# Side-chain recognition between a minibinder and a PvuRts1 I-like domain

An isoleucine on a helix of the target sat at the heart of this site, flanked by aromatic residues on nearby strands and by acidic side chains farther out. The target was a PvuRts1 I-like SET and RING associated domain-containing protein from Spiroplasma, and its partner was a 63-residue minibinder. Nothing was measured in the laboratory: every structure and outcome here is a computed prediction.

Target sequence: MPNETLQKILQQREIKTTDDIIFRTIFDVLSALFTDENHLSTLKSGYTINNHQQVWLVNIPPPHRLAGEIEKGYANYIAPDGTYLYQFDSTKPLSKRKKLGEQQSQQQTEFVTFEKLNEKEKGIGYHFVGVFRFNGYTDEDCQTMIYKKIANSYHLPPIK

Starting binder: GPTKEQIERRARSVAHFLLLIYPPVGAQPGIVEEVVDAVMEEKPENVKAQDVLDEIERLAREQ

Computed backbone of the complex, before any changes:
């Protein structure tokens, strides 16, 4: 049976960061909120909703694993107040990191963002953490991209 | 192997990221360079992300 929180979200066509719901898988997020199951097979990374918006599913490592993930070259972090998302990536050359930021700035891309929870106390699965937009870099090497939260809610696309 | 310059640039990028996560109280302008200088002085040929984190934590304890 669908849970009551999900039914309310779907009736209102709006999901909020305060909604008490965790989706177990990426498939559950996409199939419940954005596309039918047939469209999910064509998505790789950053799932497109429309010309300006895409779904973003981010893994946030627990504090004790953060240095290890950075050493591997890729880590995400959401500030405690939820207003900024920082993405460290040393796996790509400067030219690609700069081009990505330029594209996102030109397109004003909005990221409908879900945080992957991996701890029993917080839950296991994906929780909606807001709509974010690219907001620059920390340094000249563009290895940390900054995203600023622009909304605590998102109006879902029409049901197909 | 990576050059000293490449190691230092990586350490700086890591420091920028970690200082967003663990900002010391009253951090002064130039804290990124302070962290990088310290880790490069101690282990110029083998700086790990943990070394950068350890230095940030040390500075936070000293206030």
């Amino acid at each position: 049976m669908p849970n009551e929180t999900l039914q309310k979200i779907l009736q209102q066509r709006e999901i909020k960061t305060t909604d008490d719901i965790i989706f177990r898988t990426i498939f559950d997020v996409l199939s419940a909120l954005f596309t039918d199951e047939n469209h999910l097979s064509t998505l790789k990374s950053g799932y497109t909703i429309n010309n300006h918006q895409q779904v973003w599913l981010v893994n946030i490592p627990p504090p004790h694993r953060l240095a290890g993930e950075i050493e591997k070259g890729y880590a995400n972090y959401i500030a405690p107040d939820g207003t900024y998302l920082y993405q460290f990536d040393s796996t790509k050359p400067l030219s690609k990191r700069k081009k990505l930021g330029e594209q996102q700035s030109q397109q004003q891309t909005e990221f409908v963002t879900f945080e992957k929870l991996n701890e029993k106390e917080k839950g296991i699965g994906y929780h909606f953490v807001g709509v974010f937009r690219f907001n620059g870099y920390t340094d000249e090497d563009c290895q940390t991209m900054i995203y600023k939260k622009i909304a605590n809610s998102y109006h879902l696309p029409p049901i197909k | 192997g990576p050059t000293k310059e490449q190691i230092e640039r990586r350490a700086r990028s890591v420091a920028h990221f970690l200082l967003l996560i663990y900002p010391p109280v009253g951090a002064q302008p130039g804290i990124v360079e302070e962290v990088v200088d310290a880790v490069m002085e101690e282990k110029p040929e083998n700086v790990k992300a943990q070394d950068v984190l350890d230095e940030i934590e040390r500075l936070a304890r000293e206030q």

That isoleucine, target I70, touched V14, F17 and L18 of the binder's first helix and A49 of its fourth. Binder R9 formed a salt bridge with target D141, and binder S13 a hydrogen bond with target D139. All substitutions below were in the binder, and each candidate was compared with the best design so far.

## L18→F/I21→Y/K48→H

Predicted affinity fell with L18→F/I21→Y/K48→H. L18 had rested on target I70, I21 on L66 and Y77, and K48 on E71. The candidate could not be placed reliably. Its new rings may have crowded the interface, but no single substitution could be blamed.

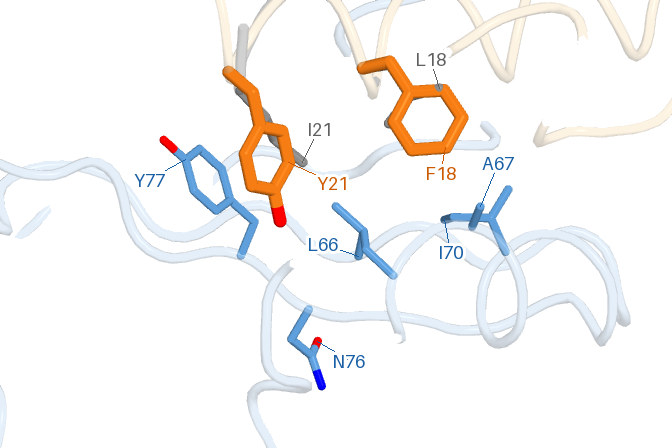
I21→Y and L18→F near target L66, I70 and Y77, with old side chains gray, new ones orange and target residues blue. Dashes in these pictures mark polar contacts in a single prediction; only those that persist from model to model count as bonds in the text.

## H16→Y/L20→V/V35→I

The H16→Y/L20→V/V35→I candidate was more likely to bind, by the model, and became the best design so far. Y16 kept the histidine's contact with target D139 and added T138. The shorter V20 retained target Y86 and exchanged T138 for Y77, while position 35 made no lasting target contact before or after.

Binder F17 also reached target L66, although R10 lost a hydrogen bond to the backbone of target E71, and K48 its hold on that residue. A closer fit along the first helix may explain the gain, which belonged to the set as a whole.

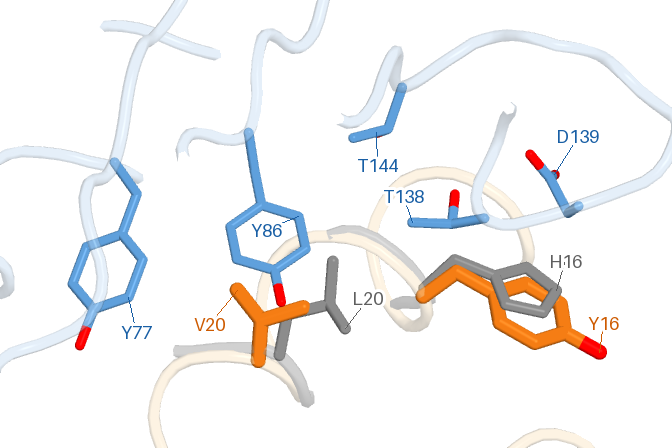
L20→V and H16→Y beside target Y77, Y86, T138 and D139.

## I21→P

I21→P raised predicted affinity and was carried forward with the previous three substitutions. Proline, in the loop after the first helix, touched the same target residues as isoleucine had: P63, L66 and Y77. Its neighbours gained contacts, F17 with target N76, L18 with L66 and V20 with A79, though F17 lost T144. The compact ring, which restricts the backbone, may have let the helix end settle closer.

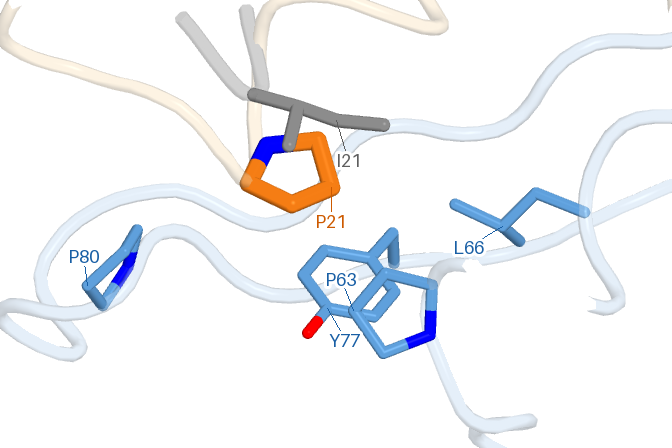
I21→P against target P63, L66 and Y77.

## V14→L/Y22→L/K48→H

V14→L/Y22→L/K48→H was predicted to impair binding severely, leaving no dependable model of the complex. V14 had fitted against target I70 and F88, Y22 had touched P63, and K48 had only grazed E71. Leucine may have been too large at 14, though the substitutions were not separated.

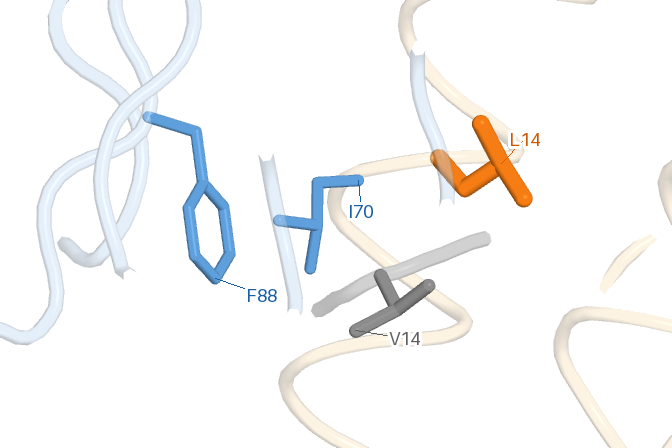
V14→L near target I70 and F88, with the candidate overlaid on the earlier design's pose.

## R9→D

With R9→D, predicted affinity was lower. The first-helix arginine had paired with D141 in a target loop. Aspartate put one negative charge close to another, presumably turning attraction into repulsion.

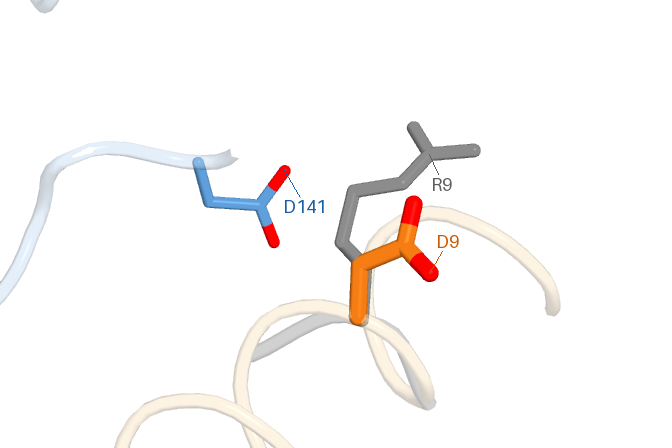
R9→D beside target D141.

## R9→K

R9→K left predicted affinity essentially unchanged, and arginine was kept. Lysine lay against target D141 and preserved the salt bridge, suggesting that a positive charge on a long side chain mattered more than arginine's particular shape.

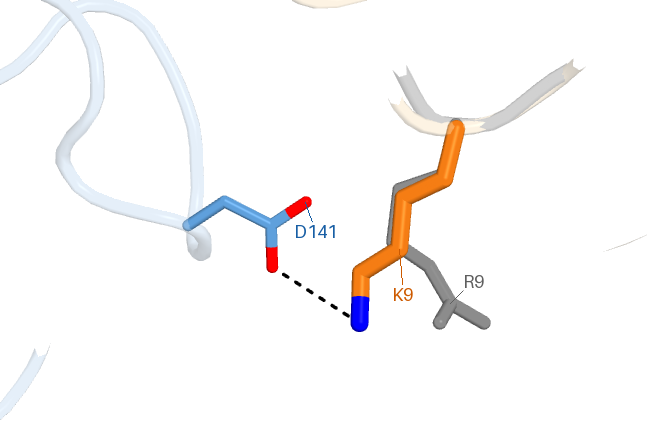
R9→K beside target D141.

## R10→V

Predicted affinity dropped sharply on R10→V. In the best design so far, this first-helix arginine formed a salt bridge with target E71. Valine cannot supply that charge and is less favourable in helices; either might explain why the binder's placement became uncertain.

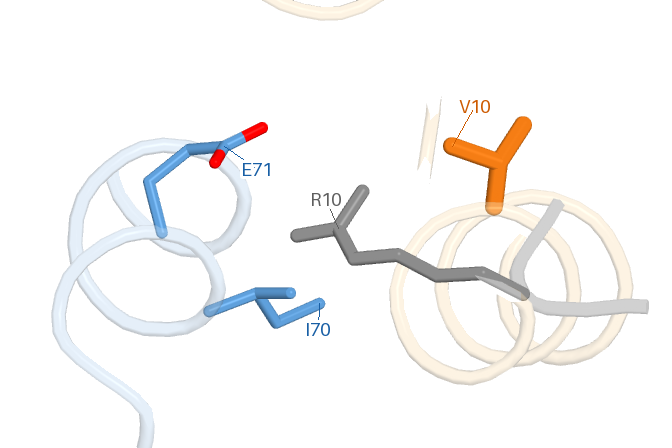
R10→V near target I70 and E71, with the candidate superimposed on the earlier design's pose.

## F17→Y

F17→Y made the candidate far less likely to bind, by the model. The phenylalanine had nestled among target L66, I70, A75, N76, Y77, Y86 and F88. One added hydroxyl left no trustworthy binding geometry, probably because this largely nonpolar pocket offered it neither room nor a suitable hydrogen-bond partner.

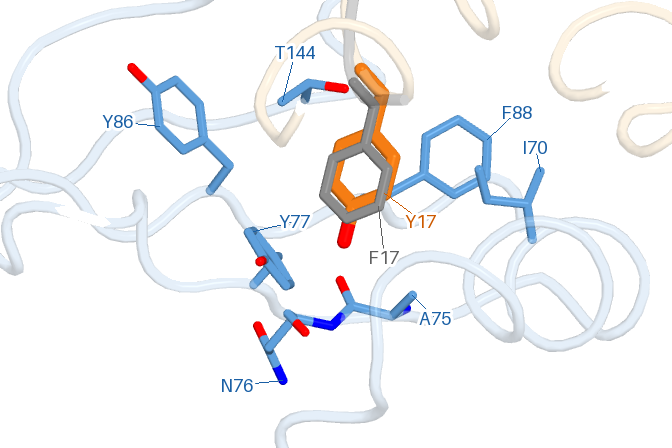
F17→Y among target I70, A75, N76, Y77, Y86 and F88.

## F17→Y/L18→D/Q50→L

Predicted affinity was much lower for F17→Y/L18→D/Q50→L, whose position on the target was unresolved. Besides altering the pocket residue, it put a charge where L18 had covered target L66 and I70, and replaced the glutamine touching A67. F17→Y had been very damaging alone, so little could be learned about the other two.

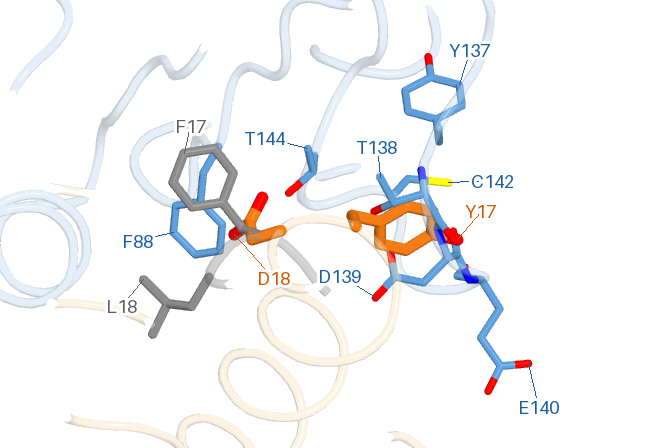
F17→Y and L18→D with target F88, T138, D139 and T144, the candidate laid onto the earlier design's pose.

## P23→W

P23→W brought a steep fall in predicted affinity. The proline, in the binder's second helix, had leaned on target P80, and no convincing complex emerged without it. Tryptophan may have been too bulky, or the helix may have needed proline's constraint.

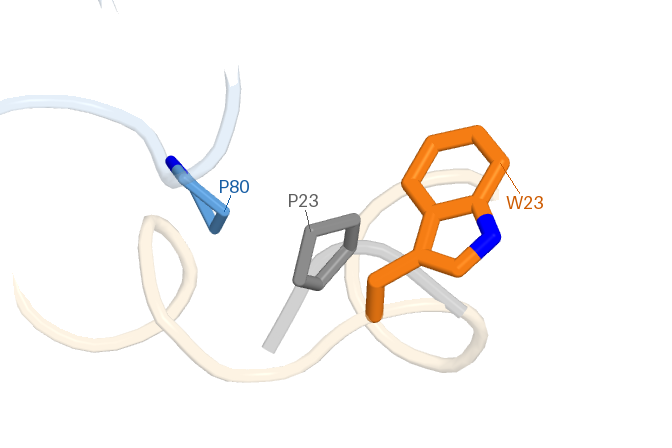
P23→W beside target P80.

## R9→H

R9→H was predicted to impair binding. Histidine still touched target D141, and binder S13 gained a hydrogen bond to that aspartate, but the salt bridge was gone. Since histidine is mostly neutral, the result agreed with the aspartate and lysine candidates in pointing to positive charge.

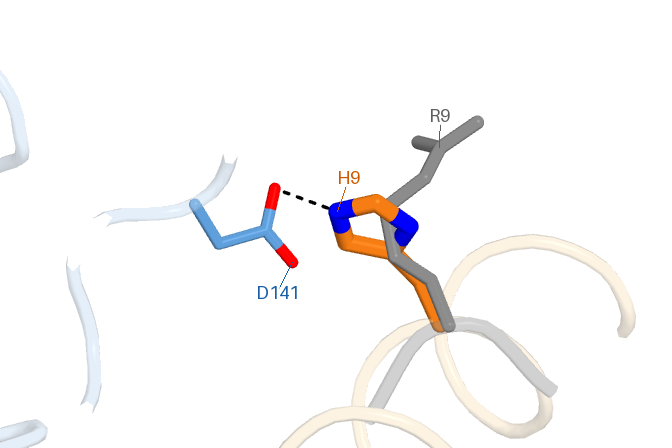
R9→H beside target D141.

## S13→P

The model judged S13→P far less likely to bind and could not dock it with confidence. Serine had hydrogen-bonded to target D139 and touched Q143. Proline removed the hydroxyl and, in the middle of the first helix, probably distorted the backbone carrying much of the interface.

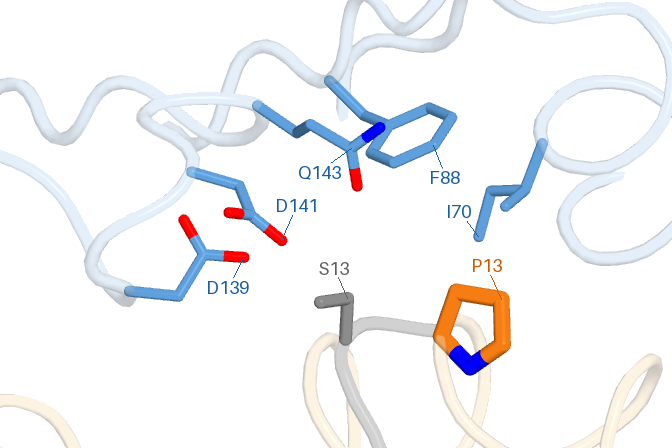
S13→P near target D139, D141 and Q143.

## A49→R

Predicted affinity fell heavily with A49→R, and the binding arrangement became uncertain. The fourth-helix alanine had sat against target A67, I70 and E71, its backbone hydrogen-bonded to E71. Although arginine could in principle pair with that glutamate, so close an approach probably left no space for it.

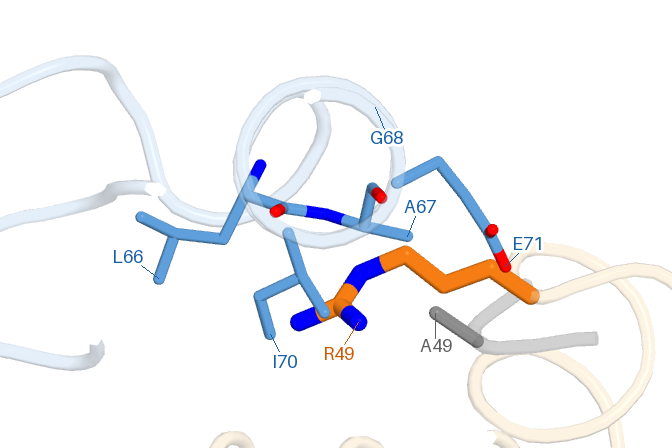
A49→R near target A67, I70 and E71, with the candidate overlaid on the earlier design's pose.

## R9→D/Y16→D/L18→Y

R9→D/Y16→D/L18→Y was predicted to impair binding greatly and gave no reliable complex. Aspartates replaced the partners of target D141 and of T138 and D139, plausibly repelling that acidic loop. Tyrosine also added bulk where L18 had met target L66 and I70. The fall exceeded that for R9→D alone, suggesting that at least one other substitution contributed.

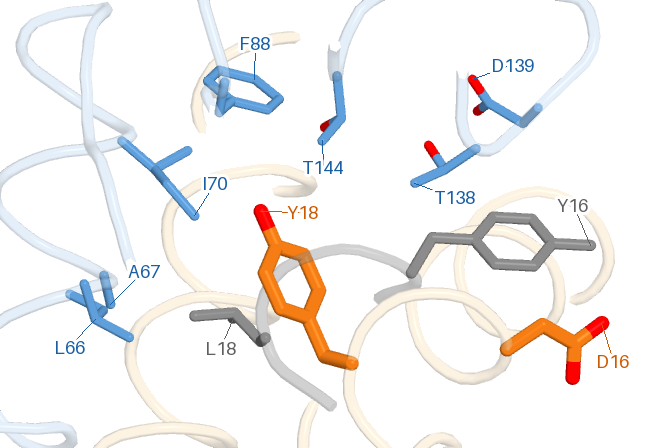
Y16→D and L18→Y with target L66, I70, T138 and D139, the candidate superimposed on the earlier design's pose.

## R10→L/L18→I/K48→R

For R10→L/L18→I/K48→R, predicted affinity was far lower. The candidate, which could not be positioned securely, changed the branching of the side chain facing target L66 and I70 and lacked R10 to pair with E71. Arginine at 48, a position only brushing target E71, evidently did not compensate. The result echoed R10→V without isolating the cause.

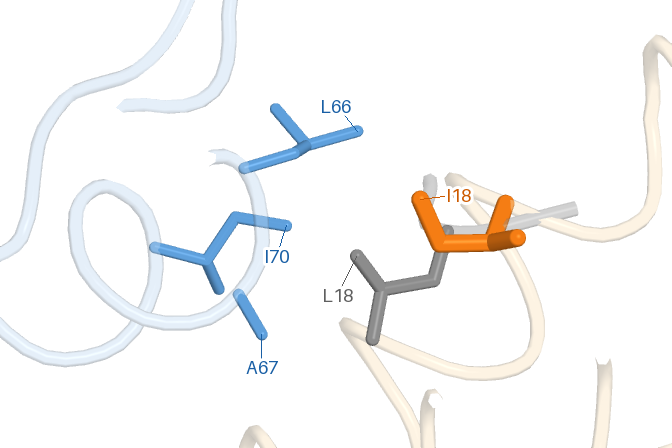
L18→I near target L66, A67 and I70.

## P21→M/Q50→L/L53→I

P21→M/Q50→L/L53→I lowered predicted affinity substantially. M21 kept target L66 and Y77 but lost P63. On the fourth helix, L50 still touched target A67, while I53 kept A67 and lost H64.

Binder R10 gained a hydrogen bond to the backbone of target I70, but F17 lost L66 and N76, and L18 lost L66. This partly undid the contacts that had arrived with proline, although methionine's own share remained unknown.

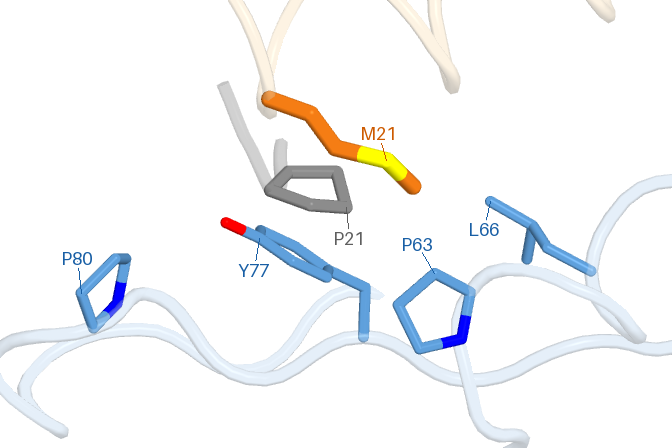
P21→M against target P63, L66 and Y77.

## Q50→V

With Q50→V alone, the binder was much less likely to bind, by the model. Glutamine had rested on target A67, which valine scarcely reached. That small change did not explain so large an effect; valine's poor fit to helical backbones may have contributed.

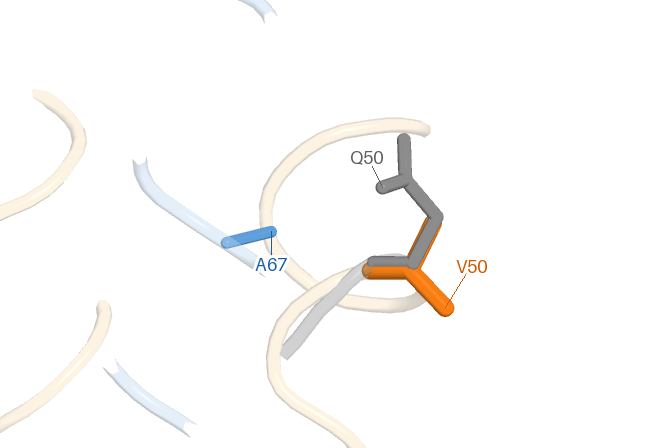
Q50→V beside target A67.

## R10→Y/L18→Y/V20→L

Predicted affinity fell steeply for R10→Y/L18→Y/V20→L, and the model found no credible placement. The candidate gave up the charge paired with target E71 and enlarged the side chain over L66 and I70. It also restored leucine where valine had met target Y77, A79 and Y86. Any of these could have mattered.

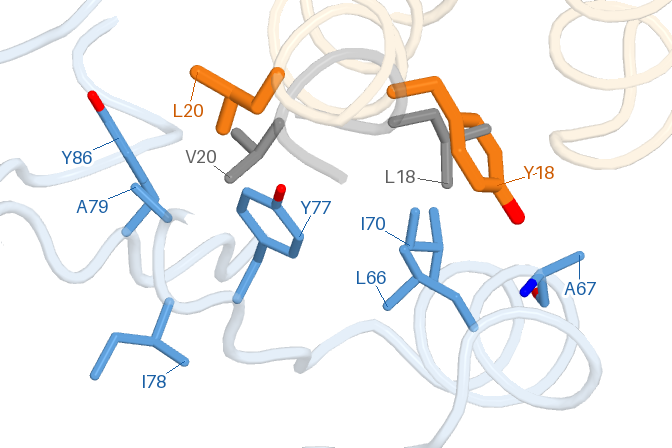
V20→L and L18→Y near target L66, I70, Y77, A79 and Y86.

## What the predictions favoured

The best design overall carried H16→Y/L20→V/I21→P/V35→I. Its predicted affinity was far higher than that of the starting binder, and its interface was modelled with confidence.

Final binder: GPTKEQIERRARSVAYFLLVPYPPVGAQPGIVEEIVDAVMEEKPENVKAQDVLDEIERLAREQ

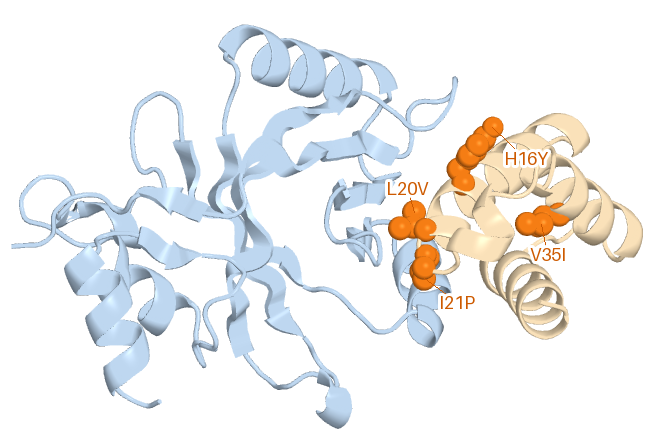
The whole final complex, with the target pale blue, the binder pale orange and side chains that differ from the start as orange spheres.

The predictions favoured a snug nonpolar centre, with binder F17 in the pocket lined by target I70, Y77, Y86 and F88. V14 and L18 flanked it, though they were only changed alongside other residues. Proline was favoured at binder positions 21 and 23, facing target P63 and P80. Y16 and V20 arrived together with I35 and were not individually proven.

Around this centre, the model preferred binder side chains that complemented the target's acids: arginine or lysine at 9 for D141, arginine at 10 for E71, and serine at 13 for D139. On the fourth helix, it favoured the small A49 and retention of Q50. The features to avoid, by these predictions, were a hydroxyl on the ring at 17, bulk at 23 or 49, proline at 13, valine at 10 or 50, and negative charge facing the target's acidic loop.